Designing a nanobody against a Parcubacteria ferredoxin domain

The target is a 4Fe-4S ferredoxin-type domain-containing protein from the Parcubacteria group.

Target sequence: MAKYKILHFRDRCIGCGSCVAVCEKYWEMKEDGLSHLKGSKLQKGADETTYELELDDPECNIYAQDVCPVQIIKVKNNN

Starting nanobody, numbered sequentially along the chain: QVQLVESGGGLVQAGGSLRLSCAASGSVSNILRMGWYRQAPGKQRELVAAINFIGFIPYADSVKGRFTISRDNAKNTVYLQMNSLKPGDTAVYYCNLIQESGGEVYKYWGQGTQVTVSS

All structures and binding outcomes described here come from computational prediction, and none has been measured.

The first step swaps Leu32 to Gly in the binder's CDR1, and this form is predicted to perform worse against the target than the starting design. Leu32 only grazes the target's Ile14, yet with glycine the binder has no reliable pose. So light a contact hardly explains the result, although glycine may leave the loop too flexible.

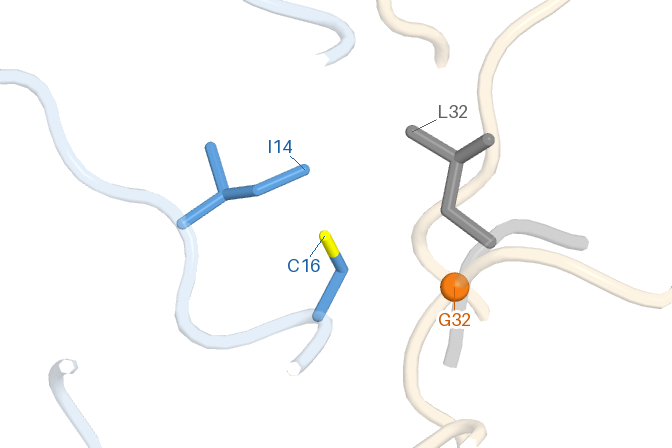
Leu32 to Gly near target Ile14 and Cys16, with the old side chain in gray, the new one in orange and target residues in blue. Each close-up shows one of several predicted models, with close polar atoms joined by dashes; the description keeps to bonds found in a majority of the models.

The second step pairs Asn52 to Thr with Phe53 to Tyr in CDR2, and the modelled complex weakens greatly. Asn52 lies against the target's Cys16 and hydrogen-bonds to its backbone and to Ser18, while Phe53 just brushes the target. The variant cannot be placed with confidence. Threonine may be too short to make the asparagine's bonds, but the two swaps cannot be judged separately.

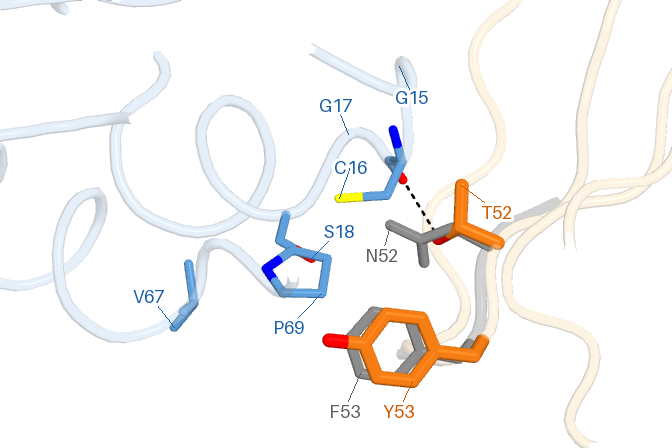
Asn52 to Thr and Phe53 to Tyr, with target Gly15 to Ser18, Val67 and Pro69.

With Phe56 to Arg, also in CDR2, predicted binding goes down sharply. The phenylalanine covers a nonpolar patch formed by the target's Gly17, Val20, Ala21 and Met29, whereas the arginine variant finds no convincing pose. A charged side chain is probably costly to bury there, and the starting design stays in place.

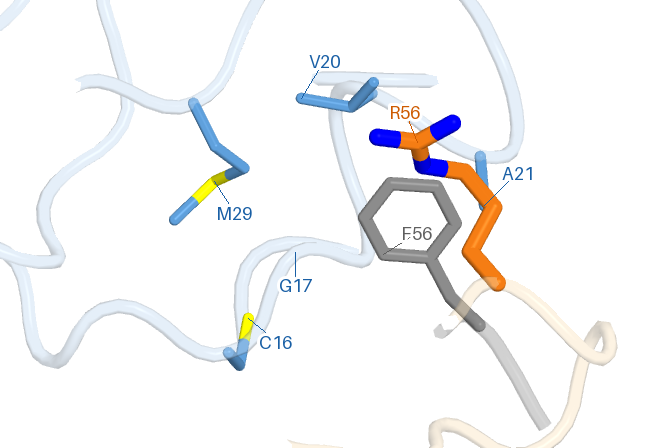
Phe56 to Arg, with target Cys16, Gly17, Val20, Ala21 and Met29.

Predicted binding with Ile98 to Tyr, in CDR3, improves greatly. Both side chains rest on the target's Ile14, but with tyrosine the whole pose shifts. The binder's Arg33 leaves target Gly15 and Cys16 and hydrogen-bonds to the backbone of Ile14. The binder's Asn52 gains a bond to the Gly15 backbone, and its Leu32 settles against Cys16. The broad ring seems to favor a better seating on this target loop, and the variant becomes the best design so far.

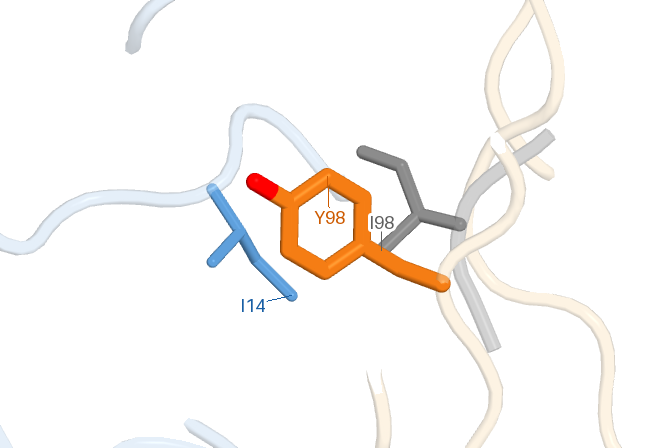
Ile98 to Tyr, with target Ile14.

Swapping Phe56 to Gln in this new design is expected to leave a much weaker binder. In the shifted pose, Phe56 lies against the target's Met29 and Lys30, and glutamine yields no dependable arrangement. A flexible, polar side chain is presumably a poor substitute for a flat, nonpolar ring.

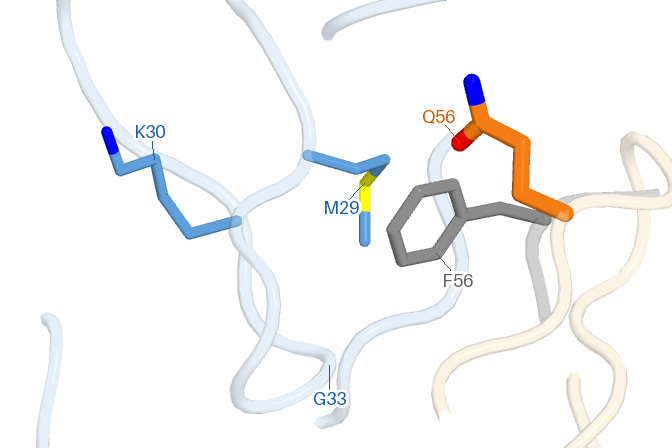
Phe56 to Gln, laid onto the earlier design's pose, with target Met29, Lys30 and Gly33.

The Phe56 to Tyr form is predicted to perform far worse than the best design so far. Tyrosine retains the ring that meets the target's Met29 and Lys30, yet the pose again becomes uncertain. Aromatic character alone is apparently insufficient, perhaps because the added hydroxyl lacks room or a bonding partner.

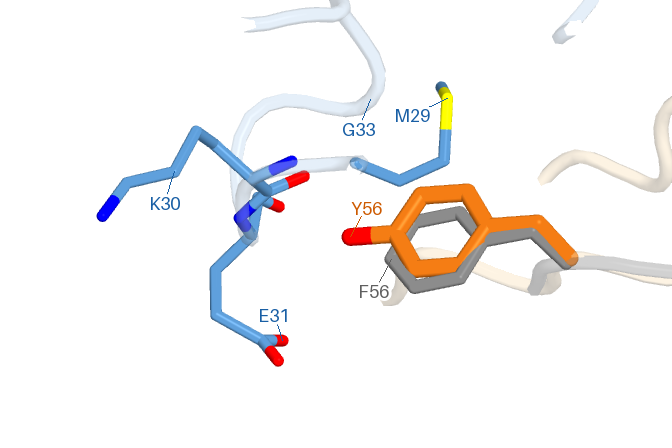
Phe56 to Tyr, laid onto the earlier design's pose, with target Met29, Lys30, Glu31 and Gly33.

Owing to Phe53 to Met, in CDR2, the modelled complex strengthens. Phe53 sits against the target's Cys16, Gly17 and Ser18. Methionine keeps the contacts with Cys16 and Ser18 and adds a hydrogen bond between its own backbone and that of Cys16. The slimmer, more flexible side chain may let the two main chains approach each other. Met53 is carried forward.

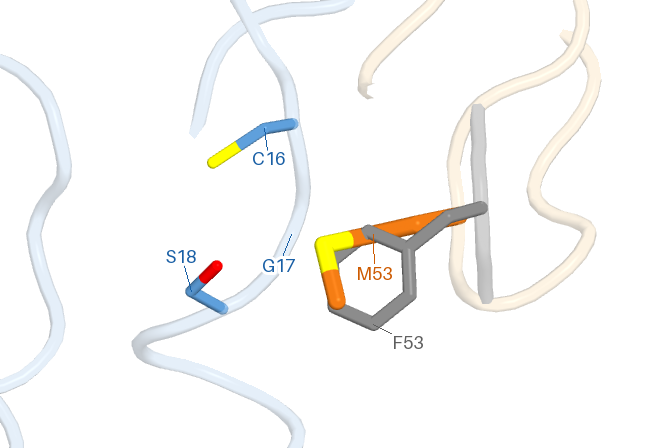
Phe53 to Met, with target Cys16, Gly17 and Ser18.

When Ile54 to Tyr is combined with Phe56 to Met in CDR2, predicted binding drops steeply. Ile54 touches the target's Gly17 and Val20, while tyrosine reaches Gly17, Ser18 and Ala21 and hydrogen-bonds to Ser18. Met56 meets target Val20 and Met29 but not Lys30. The binder's Leu47 picks up target Asp32, but its Met53 loses both its packing and its backbone bond. The new contacts appear not to repay that loss, whichever swap causes it.

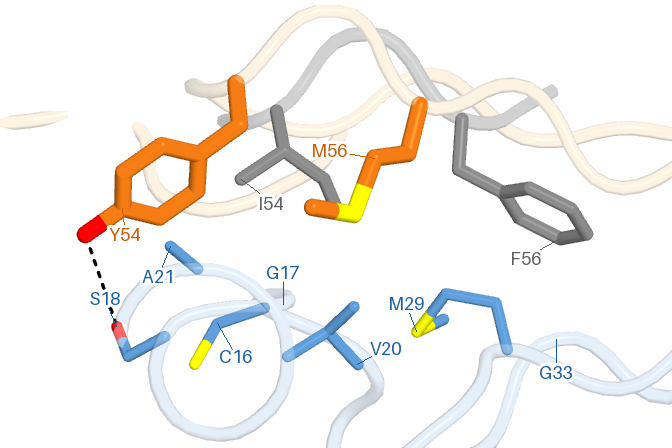
Ile54 to Tyr and Phe56 to Met, with target Cys16 to Ser18, Val20, Ala21 and Met29.

Computed binding improves with Glu100 to Leu and Lys107 to Glu, both in CDR3. Neither original residue has a steady contact with the target. Afterwards, Leu100 only skims the target's Pro69, Glu107 still has no lasting partner, and the binder's Leu32 loses contact with target Ile14. These contacts do not explain the gain, and both swaps pass together into the best design so far.

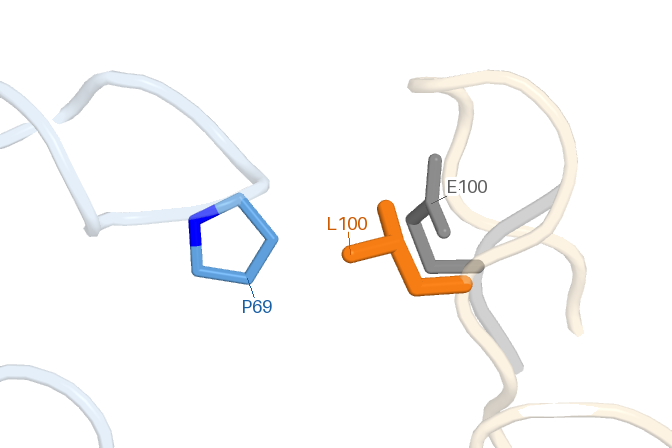
Glu100 to Leu, with target Pro69.

Swapping Asn52 to Phe and Pro58 to His, both in CDR2, gives a far weaker predicted binder. Asn52 hydrogen-bonds to the backbone of target Gly15 and Cys16, and Pro58 rests on target Gly33. No trustworthy pose remains after the swaps. Phenylalanine is bulky and its side chain cannot make those bonds, which is a plausible cause, though the histidine may contribute.

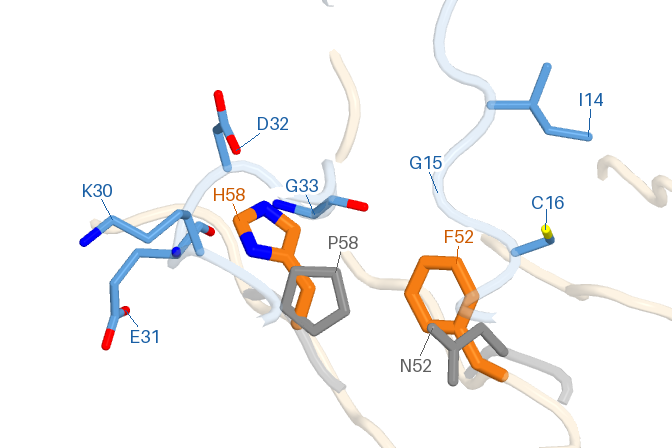
Asn52 to Phe and Pro58 to His, laid onto the earlier design's pose, with target Ile14 to Cys16 and Lys30 to Gly33.

The form carrying Pro58 to Tyr and Tyr98 to Ile is predicted to perform worse against the target. Tyr58 extends the proline's contact with target Gly33 to Asp32, but Ile98 scarcely reaches target Ile14. The binder's framework Lys64 loses its salt bridge to target Glu31, and its CDR3 Val105 comes away from target Val70. Reversing the earlier gain at position 98 probably accounts for part of the decline.

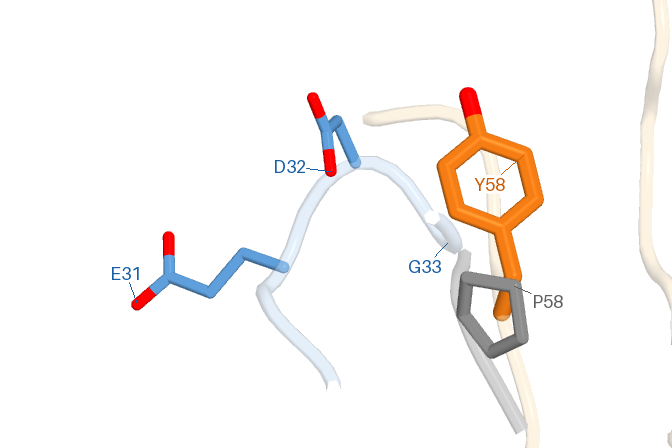
Pro58 to Tyr, with target Glu31, Asp32 and Gly33.

With Leu100 to Thr, the modelled complex stays about as strong as before. Both residues make only glancing contact with the target's Pro69, so this peripheral position does not seem to need a large nonpolar side chain. Leu100 is retained.

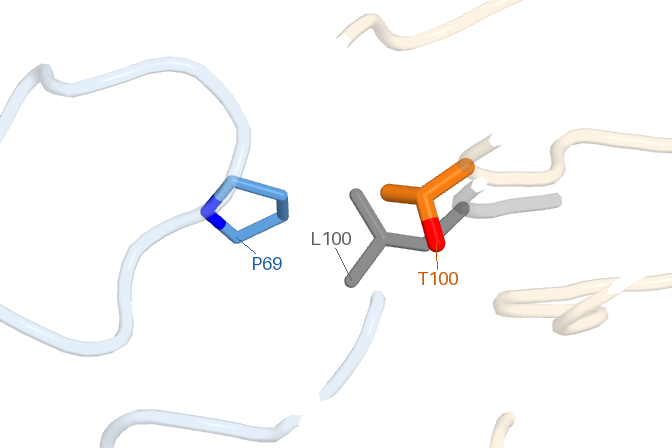
Leu100 to Thr, with target Pro69.

Predicted binding falls a long way with Leu32 to Pro and Pro58 to Val. The binder's Leu32 spans target Cys16 and Pro69, whereas proline reaches only Cys16. Val58 adds target Asp32 to the Gly33 contact, and the binder's Leu100 closes on target Pro69. However, the binder loses both the Met53 backbone bond and the Lys64 salt bridge. Adding one proline and removing another may reshape both loops, and either swap could be responsible.

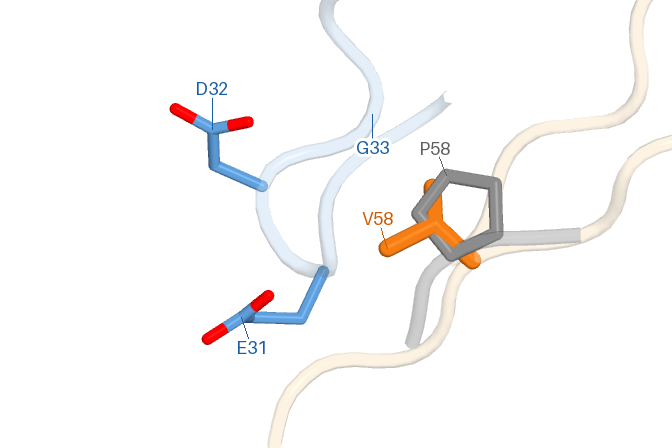
Pro58 to Val, with target Glu31, Asp32 and Gly33.

Binding with Phe56 to His and Tyr98 to Val worsens in the prediction. His56 stays on the target's Met29 and trades packing against Lys30 for a hydrogen bond to its backbone. Val98 hardly meets target Ile14, although the binder's Val105 now rests there. The new contacts seem not to compensate for giving up two large aromatic side chains, but the share of each is unknown.

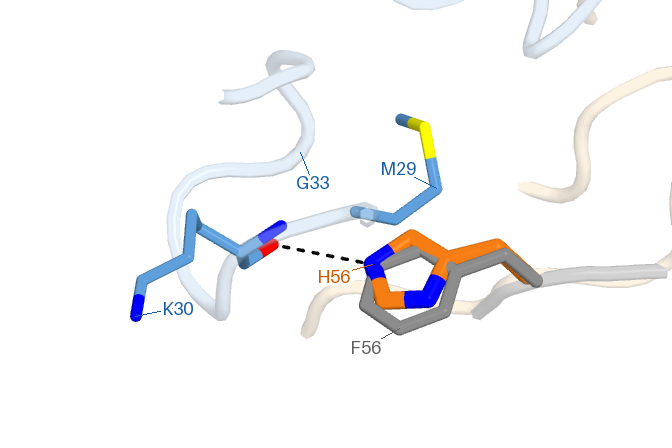
Phe56 to His, with target Met29, Lys30 and Gly33.

Swapping Arg33 to Lys in CDR1 is expected to leave a roughly equal binder. Lysine makes the same hydrogen bond to the backbone of the target's Ile14, which suggests that either long, positively charged donor serves here. The best design so far keeps Arg33.

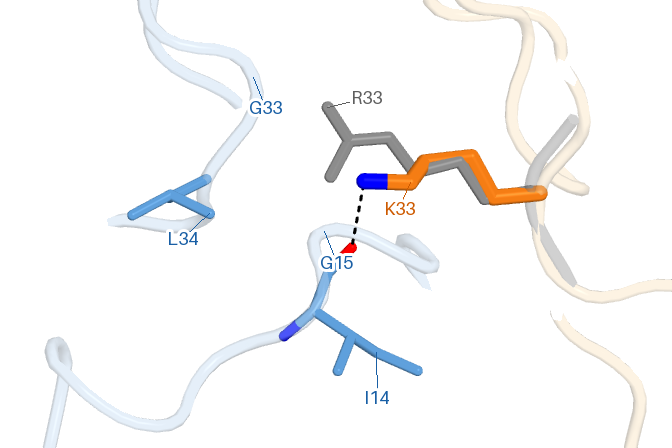
Arg33 to Lys, with target Ile14, Gly15, Gly33 and Leu34.

The Met53 to Asp form is predicted to perform worse than the best design so far. Aspartate gives up the backbone bond and the packing on target Cys16 and Ser18, keeping only a faint touch on Cys16. The binder's Leu32 also loses Cys16. A short, charged side chain probably cannot cover this surface as methionine does.

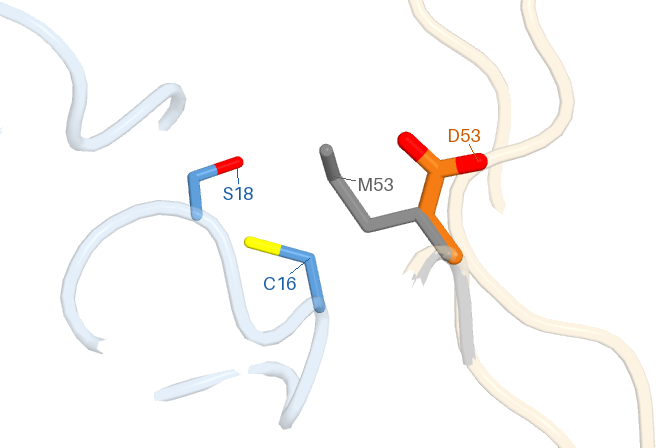
Met53 to Asp, with target Cys16 and Ser18.

Owing to Ile54 to Leu together with Tyr98 to Ile, the modelled complex weakens. Leu54 keeps target Gly17 and Val20 and adds Ala21, and Ile98 still lies against target Ile14, but the binder's Met53 loses its backbone bond. Since tyrosine earlier outperformed isoleucine at position 98, the decline cannot be assigned to Leu54 alone.

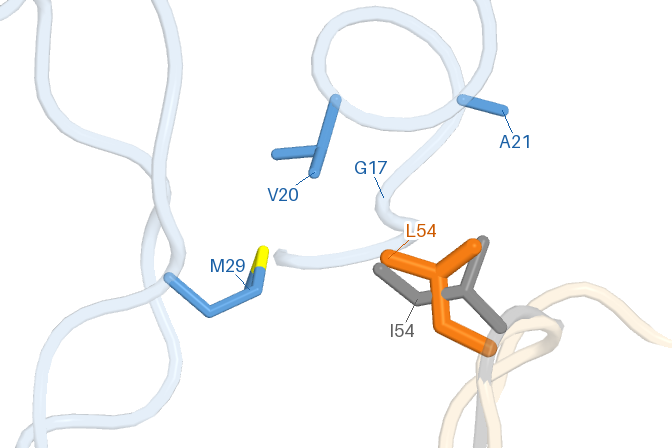
Ile54 to Leu, with target Gly17, Val20, Ala21 and Met29.

The best design overall therefore carries Phe53 to Met, Ile98 to Tyr, Glu100 to Leu and Lys107 to Glu. It is predicted to bind far better than the starting nanobody, with a confidently modelled interface.

Final sequence: QVQLVESGGGLVQAGGSLRLSCAASGSVSNILRMGWYRQAPGKQRELVAAINMIGFIPYADSVKGRFTISRDNAKNTVYLQMNSLKPGDTAVYYCNLYQLSGGEVYEYWGQGTQVTVSS

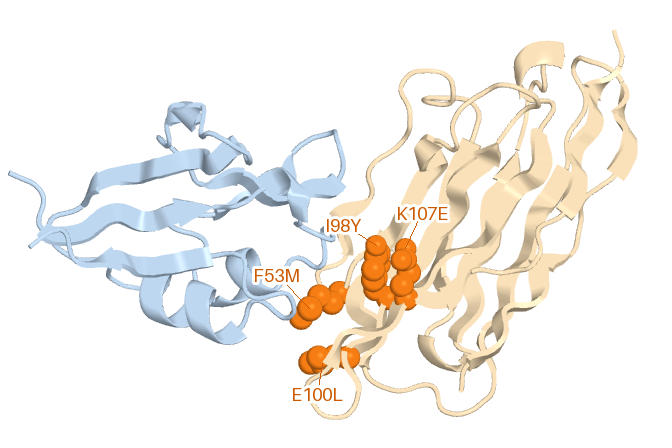
The final complex, with the target in pale blue, the binder in pale orange and the side chains that differ from the start as orange spheres.

The predictions favor a binder that grips the target's loop from Ile14 to Gly17 through both packing and hydrogen bonds to its backbone. On the binder, this calls for tyrosine at 98 against Ile14, arginine or lysine at 33, asparagine at 52, and a flexible, nonpolar methionine at 53. The binder's Leu32 and Val105 extend the nonpolar contact to target Pro69, and its Ile54 covers target Val20. Along the target's stretch from Met29 to Gly33, the favored binder residues are Phe56, Pro58 and Lys64, the last pairing with Glu31. Support for Asn52, Ile54 and Pro58 comes only from paired swaps, and Lys64 and Val105 are never varied. Leu100 and Glu107 help as a pair for unclear reasons, and position 100 also tolerates threonine.

The predictions argue against polar or charged replacements for the binder's Phe56, even tyrosine, and against smaller aliphatic residues at 98, aspartate at 53 and glycine at 32. They also give little reward for extra contacts that come at the cost of the backbone bond to the target's Cys16 or the salt bridge to its Glu31.